The target is a bacterial 2,3,4,5-tetrahydropyridine-2,6-dicarboxylate N-acetyltransferase, an enzyme of lysine biosynthesis.

Target sequence: MIHKFKGHFPNVHSSSYIAPGAQLIGNIELKEDTSVWFNAVLRGDNEKITIGKGSNIQDGAIVHVDPGFPIKVGENVTVGHNVVLHGCTVEDGALIGMGATILNGAVIGEGSLIAAGALVPEGKIIEPGVLVAGVPAKVIRKLTPENIEQAKEGASQYIKNGALYKKENISVIEKAFK

The starting design is a 72-residue minibinder: GSEEEEAEQAAILEMYDTLEAEADQQYGSDENGGSALYRRLKRLISEFRRKAREENFDADKATNRAIEVQRM

The predicted pose of the binder on its target:
Amino acid sequence: MIHKFKGHFPNVHSSSYIAPGAQLIGNIELKEDTSVWFNAVLRGDNEKITIGKGSNIQDGAIVHVDPGFPIKVGENVTVGHNVVLHGCTVEDGALIGMGATILNGAVIGEGSLIAAGALVPEGKIIEPGVLVAGVPAKVIRKLTPENIEQAKEGASQYIKNGALYKKENISVIEKAFK
Amino acid sequence: GSEEEEAEQAAILEMYDTLEAEADQQYGSDENGGSALYRRLKRLISEFRRKAREENFDADKATNRAIEVQRM
């Protein structure tokens, strides 16, 4: 479902895939080749949510903002199943592992991997190209170029998955207009 | 060093334990997307955690395997 709120209607690129059960509210921009999967919620009611080219928001993920804390997800980012993004910035090529929570003002540096279930506290700056894990998240190691490329290949696979699901007519929006 | 490598290995093993817990929480019921995906996730995590415990531990490979599971 896509909803206008306080004069803002989600701006969804025509190449994007939006799965059934996904909820998009308000001030949202989805760039080229993005995908939002089943039961995910993007609620741009206080600030803008921007999802960069080739990025995916997986099943059940919650993306919400607070006043003064917009969300900017870069290009080729993977936001795993049931992740919570709250008022944060996620730079290009990052992978946010399933069930992780990223809080207001946090910045996930380019190509970094947030392990499953990790908690990145408010205002925490994660440098580029690192693996972090735990509650609260701590740096475990630097990532190799191969690690970073593998995460980006995952994002590329989700571009293909989104196109396939769209081609198979697995979309509430398409059914609503036919 | 050896001590640094052991600490890194322990942290990666804990990461795998957390990854398994998240998979159980999200997919541990037939209502959450079918048993086939969950069984595949559990097999991969179990195999990769076993490999991460081996004395010839390779942090780069263990990280790639974690990425593989998290891409699913």

The site on the target spans loops carrying His81, Met98 and Ala116, a strand carrying Ile140 and Arg141, and a helix that includes Asn147 and Gln150. The binder lays its first and third helices across this surface.

The structures and the effect of every edit come from computer predictions, not measurements. Each step edits the current lead, the best binder so far, which at first is the starting design.

## Step 1: Val69→Ile

Problem: What does an extra carbon, Val69→Ile, do in the binder's third helix?

Solution: The edit scores about level with the current lead and is not kept. Valine only grazes target Met98, and isoleucine finds no lasting contact. Binder Gln70 gains a hydrogen bond to the backbone of Met98, with no evident benefit.

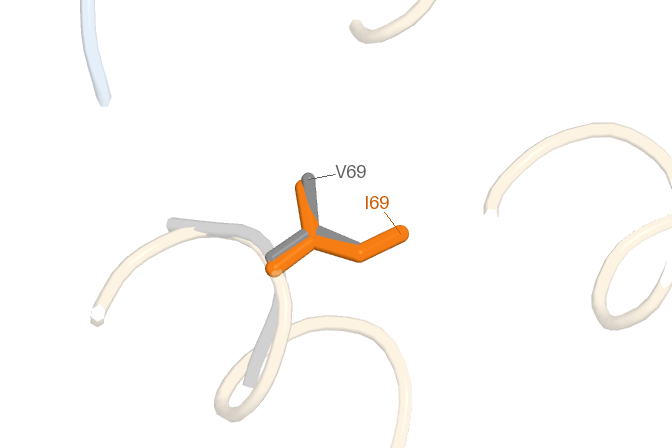
Val69→Ile, with the old side chain gray and the new one orange; target residues, blue in other close-ups, are too distant to draw. The close-ups each come from a single predicted structure, whose polar contacts are dashed; the discussion ignores those that don't recur across predictions.

## Step 2: Ile67→Trp

Problem: How does the third helix fare with a large aromatic ring, Ile67→Trp?

Solution: This variant scores far below the current lead. Isoleucine nestles against target Leu113, Asn147 and Gln150, whereas with tryptophan the binder cannot be placed reliably. The ring is probably too bulky for that space.

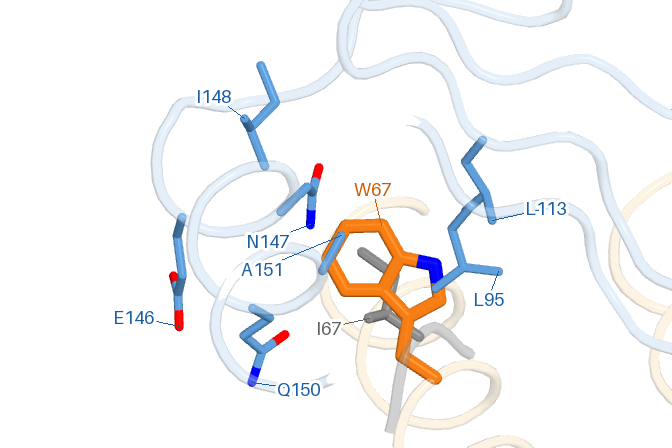
Ile67→Trp among target residues including Leu113, Asn147 and Gln150.

## Step 3: Leu19→Trp

Problem: What about tryptophan in the first helix, through Leu19→Trp?

Solution: The edit is predicted to impair binding severely. Leucine rests on target Met98 and Ala116, and its replacement leaves no dependable model of the complex. Both side chains are hydrophobic, so size or shape is the likely trouble.

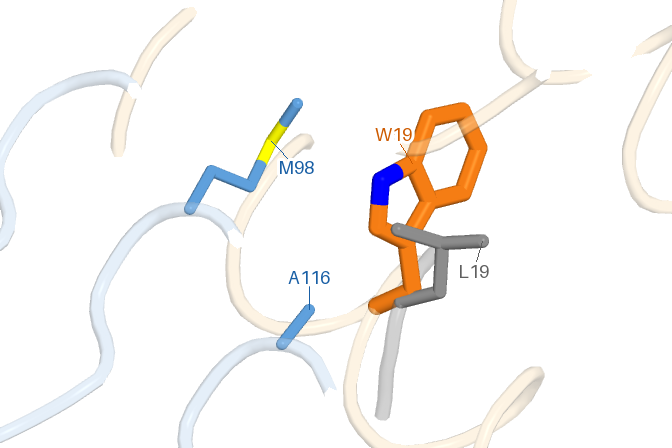
Leu19→Trp beside target Met98 and Ala116.

## Step 4: Asp60→Gln

Problem: What happens when Asp60→Gln trades a third-helix acid for a longer, neutral amide?

Solution: The design scores below the current lead. Aspartate forms a salt bridge with target Arg141, touches Thr144 and makes a backbone hydrogen bond with Asn147. With glutamine the binder's position is uncertain, plausibly because an amide cannot supply the charge that attracts arginine.

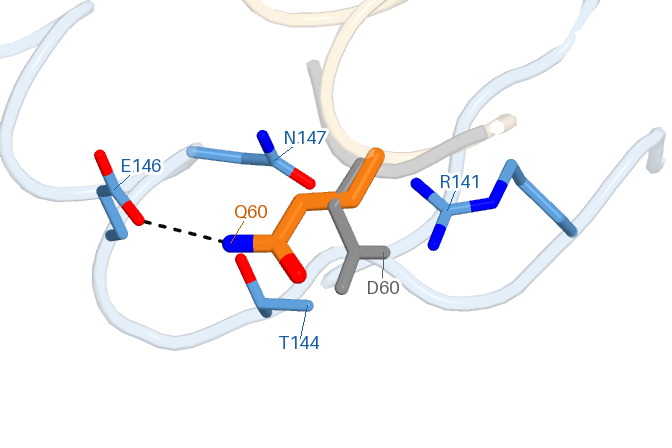
Asp60→Gln with target Arg141, Thr144, Glu146 and Asn147.

## Step 5: Asp60→Leu and Arg71→Lys

Problem: How do Asp60→Leu and Arg71→Lys, near opposite ends of the third helix, do together?

Solution: They score far below the current lead, and no clear binding arrangement emerges. Leucine cannot keep the salt bridge to target Arg141, while lysine may not reproduce arginine's fit against target Gln150, Glu153 and Gly154. Their separate effects are unknown.

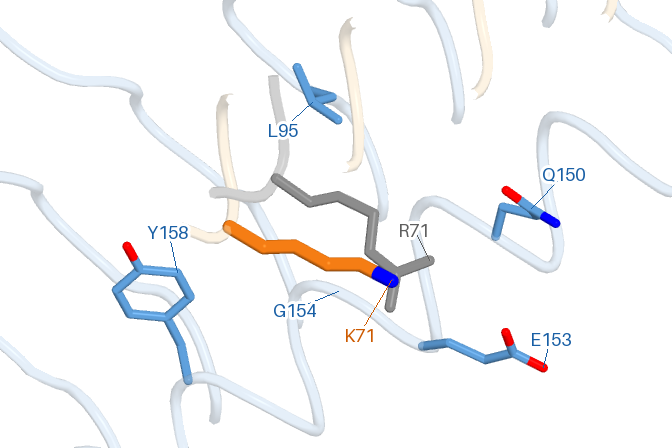
Arg71→Lys near target Gln150, Glu153, Gly154 and Tyr158.

## Step 6: Ile12→Asp and Arg71→Ile

Problem: What follows from pairing Ile12→Asp in the first helix with Arg71→Ile in the third?

Solution: Predicted binding is greatly impaired. In the current lead, Ile12 just brushes target Ile140 and Arg141, and Arg71 lies along the target helix. The edited binder has no trustworthy placement, so contacts cannot tell us which edit matters.

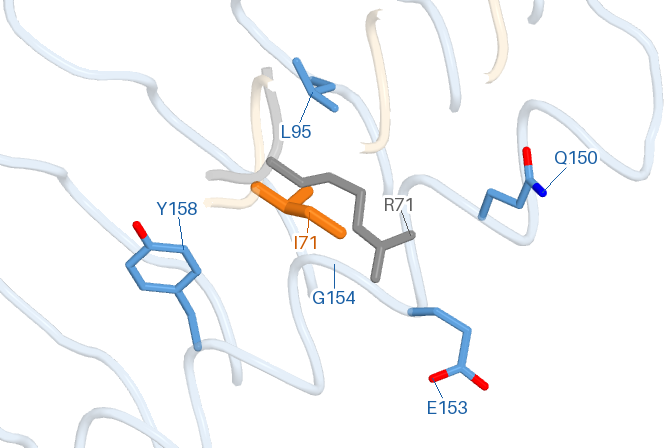
Arg71→Ile facing target Gln150, Glu153 and Gly154.

## Step 7: Glu22→Tyr and Arg71→Ile

Problem: And if Arg71→Ile comes with Glu22→Tyr in the first helix?

Solution: This pair roughly ties with the current lead, which stays. Glutamate lies against target Met98, Ala116 and Gly117; tyrosine meets Met98 and His81, hydrogen bonding to the latter. Binder Ile71 retains only target Gly154. The tie casts suspicion on Ile12→Asp in the previous step, although tyrosine could be offsetting a loss here.

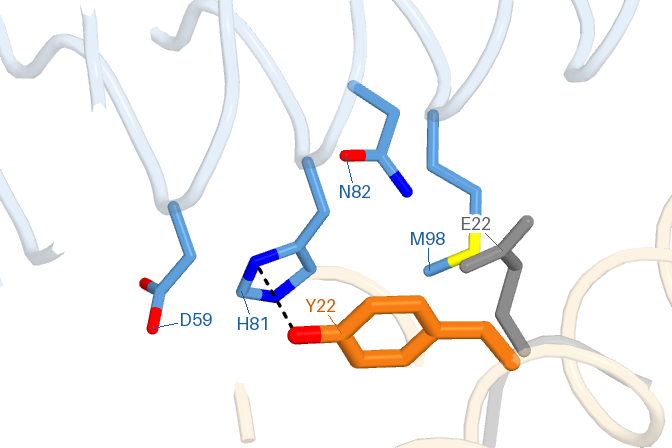
Glu22→Tyr, with the old binder laid onto the new pose, near target His81, Asn82 and Met98.

## Step 8: Glu8→Lys and Glu68→Arg

Problem: What comes of reversing a charge on each contacting helix, with Glu8→Lys and Glu68→Arg?

Solution: The result scores far below the current lead and lacks a convincing bound position. Binder Glu8 forms a salt bridge with target Arg141, which lysine would be expected to repel. Binder Glu68 hardly reaches target Gln150, but its share of the loss is not isolated.

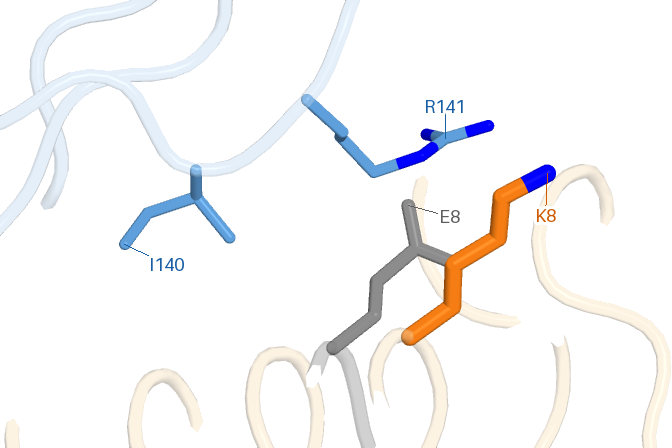
Glu8→Lys next to target Ile140 and Arg141.

## Step 9: Gln70→Leu

Problem: How does Gln70→Leu, a swap from polar to nonpolar in the third helix, turn out?

Solution: It is predicted to improve binding greatly, and this design becomes the current lead. Glutamine hydrogen bonds to the backbone of target Ala116, whereas leucine settles against Leu95, Gly97 and Met98. Covering this greasy patch appears to be worth much more than the bond given up.

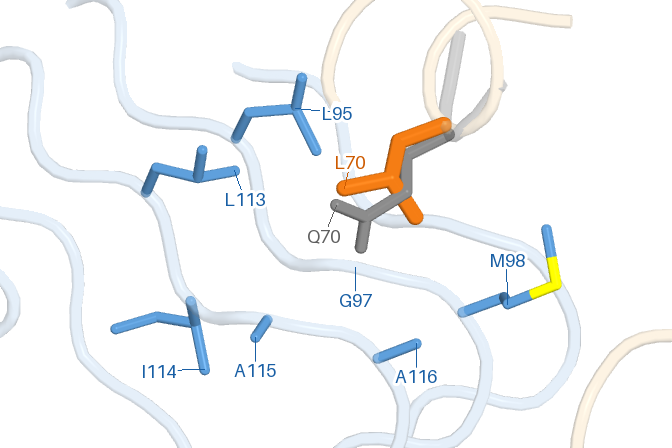
Gln70→Leu amid target Leu95, Gly97, Met98 and Ala116.

## Step 10: Gln26→Lys

Problem: What does a positive charge, Gln26→Lys, do late in the first helix?

Solution: Lysine scores below the current lead. Glutamine hydrogen bonds to the backbone of target His81 and leans on Asn82 and Met98, while lysine touches only His81. The reduced packing may be responsible, as may the cost of drawing a charge away from water.

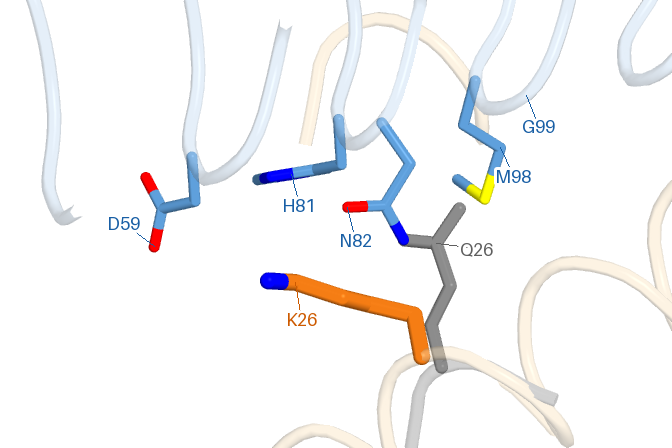
Gln26→Lys by target His81, Asn82 and Met98.

## Step 11: Glu22→Asn and Leu70→Asp

Problem: What if Glu22→Asn removes an acid from the first helix while Leu70→Asp adds one to the third?

Solution: The combination is predicted to impair binding sharply, leaving the complex poorly defined. In the current lead, Glu22 contacts target Met98, Gly99 and Ala116, and Leu70 covers the patch around target Leu95. Charged aspartate probably suits that patch badly, though asparagine may also contribute.

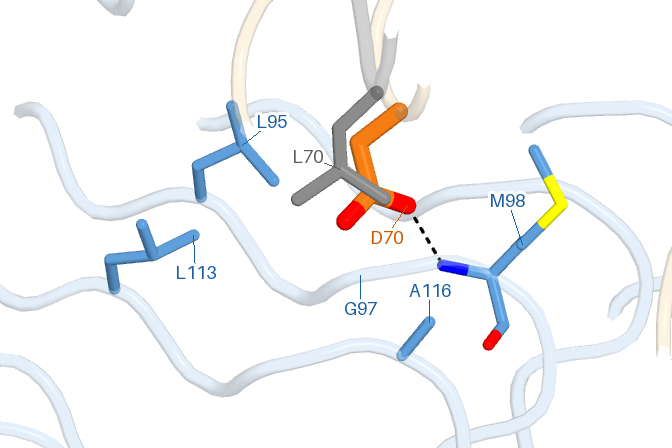
Leu70→Asp with target Leu95, Gly97, Met98 and Leu113.

## Step 12: Thr18→Ile

Problem: How does the first helix respond to the larger, nonpolar side chain of Thr18→Ile?

Solution: The variant scores far below the current lead and cannot be positioned with confidence. Threonine only skims target Ala116 and Gly117, so its contacts do not explain so large a drop. Crowding against that loop is one possibility.

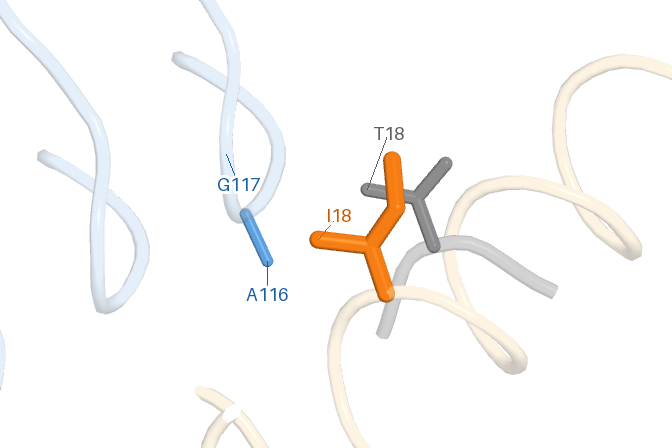
Thr18→Ile alongside target Ala116 and Gly117.

## Step 13: Tyr27→Ser and Ile67→Leu

Problem: What is the effect of Tyr27→Ser in the first helix plus Ile67→Leu in the third?

Solution: Together they heavily impair predicted binding, and the new contacts are uncertain. Tyrosine hydrogen bonds to target His81, and isoleucine fits against target Leu113, Asn147, Gln150 and Ala151. Serine may be too short to reach, leucine may branch in an awkward place, or both.

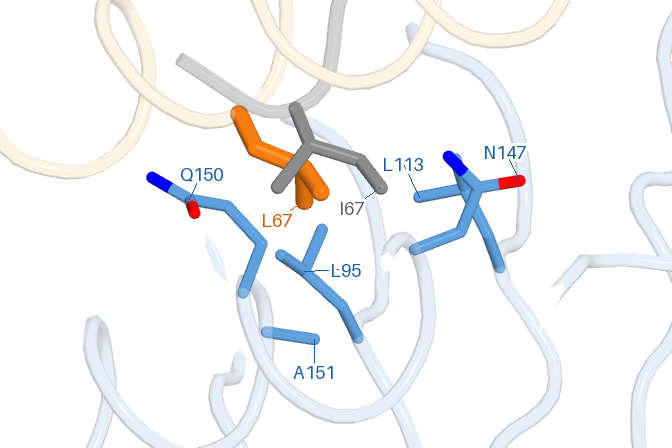
Ile67→Leu surrounded by target Leu113, Asn147, Gln150 and Ala151.

## Step 14: Glu22→Val and Gln26→Ile

Problem: What do Glu22→Val and Gln26→Ile, a turn apart on the first helix, do as a pair?

Solution: They score above the current lead, and both are carried forward. Valine keeps contact with target Met98 and Ala116 but not Gly99. Isoleucine gives up the hydrogen bond to the backbone of target His81 and lies against His81, Asn82 and Met98. Nonpolar groups likely suit the methionine's surroundings, though neither edit can be credited alone.

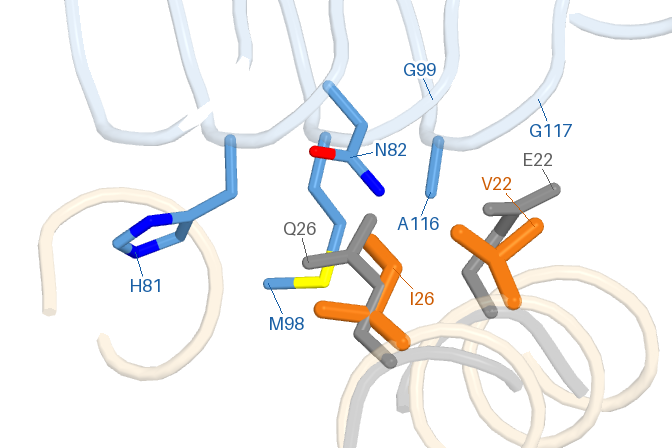
Glu22→Val and Gln26→Ile with target His81, Asn82, Met98 and Ala116.

## Step 15: Glu8→Leu and Leu19→Arg

Problem: Where do two first-helix edits, Glu8→Leu and Leu19→Arg, leave the design?

Solution: It scores far below the current lead. Leu8 touches target Ile140 and Arg141 without the salt bridge, and Arg19 keeps target Met98 but loses Ala116. Elsewhere, binder Ala11, Met15 and Val22 part from target Ile140, Leu131 and Ala116, respectively. Binder Thr18 now meets target Ala116, and binder Ala59 gains a backbone hydrogen bond with target Arg141. The first helix seems to shift, through either edit or both.

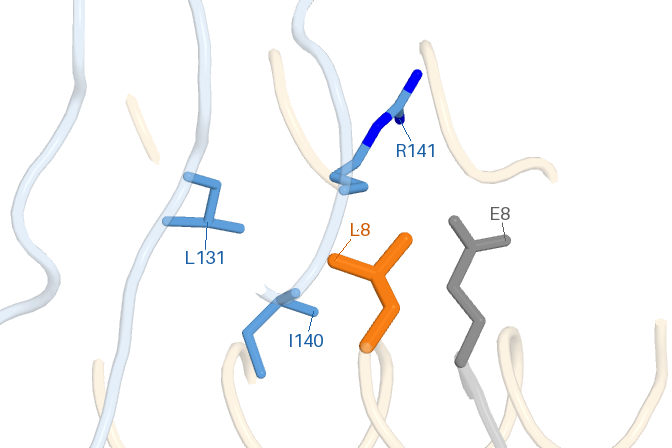
Glu8→Leu near target Leu131, Ile140 and Arg141.

## Step 16: Leu70→Ser

Problem: How does a small, uncharged polar residue, Leu70→Ser, do in the third helix?

Solution: The edit is predicted to impair binding. Serine still reaches target Leu95 but loses leucine's contacts with Gly97 and Met98, which supports the idea that this patch favors hydrophobic cover.

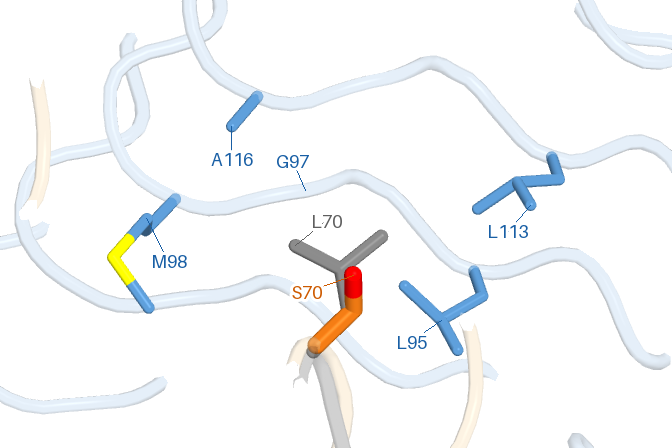
Leu70→Ser opposite target Leu95, Gly97 and Met98.

## Step 17: Ala23→Val

Problem: What happens when Ala23→Val enlarges a small side chain in the first helix?

Solution: Valine scores above the current lead and is kept. Alanine scarcely reaches target Met98, while valine sits against it. That added nonpolar contact apparently outweighs the loss of packing between binder Tyr27 and target His81.

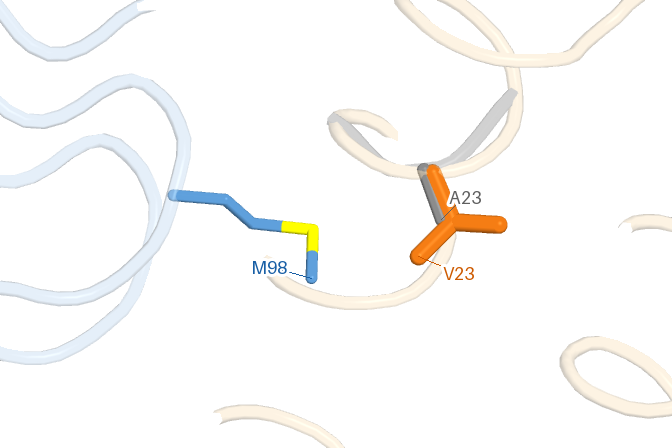
Ala23→Val beside target Met98.

## What this target wants

The best design carries Glu22→Val, Ala23→Val, Gln26→Ile and Gln70→Leu. It scores far above the start, and its interface is predicted with confidence.

Final sequence: GSEEEEAEQAAILEMYDTLEAVVDQIYGSDENGGSALYRRLKRLISEFRRKAREENFDADKATNRAIEVLRM

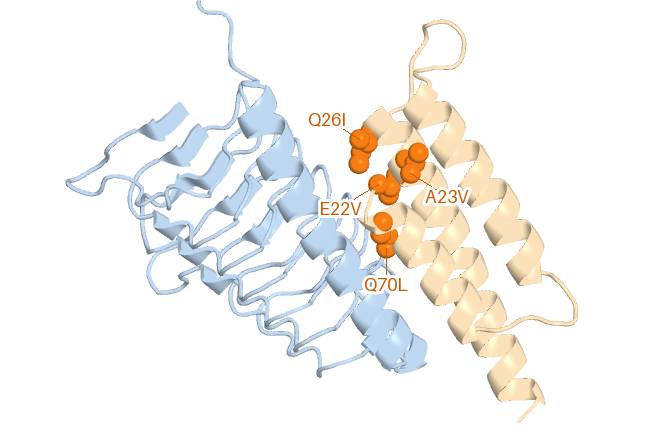
The final complex, with the target pale blue, the binder pale orange and side chains that differ from the start as orange spheres.

The predictions favor moderately sized hydrophobic side chains around target Met98. Leucine at binder position 70 gives the largest gain, valine at 23 adds to it, and Val22 and Ile26 help as a pair. Binder Leu19 and Ile67 extend this nonpolar face, along with Ala11 and Met15, which go untested.

Polar contacts frame that face. The predictions favor keeping acids at binder positions 8 and 60, both paired with target Arg141. In the final model, binder Tyr27, Thr63 and Asn64 hydrogen bond to target His81, Arg141 and Asn147, respectively, and binder Arg71 forms a salt bridge with target Glu153, though no step isolates their value.

The same predictions argue against tryptophan at binder position 19 or 67, isoleucine at 18, lysine at 26 and polar residues at 70. Added hydrophobicity appears to pay only where the target offers both a nonpolar surface and room for the side chain.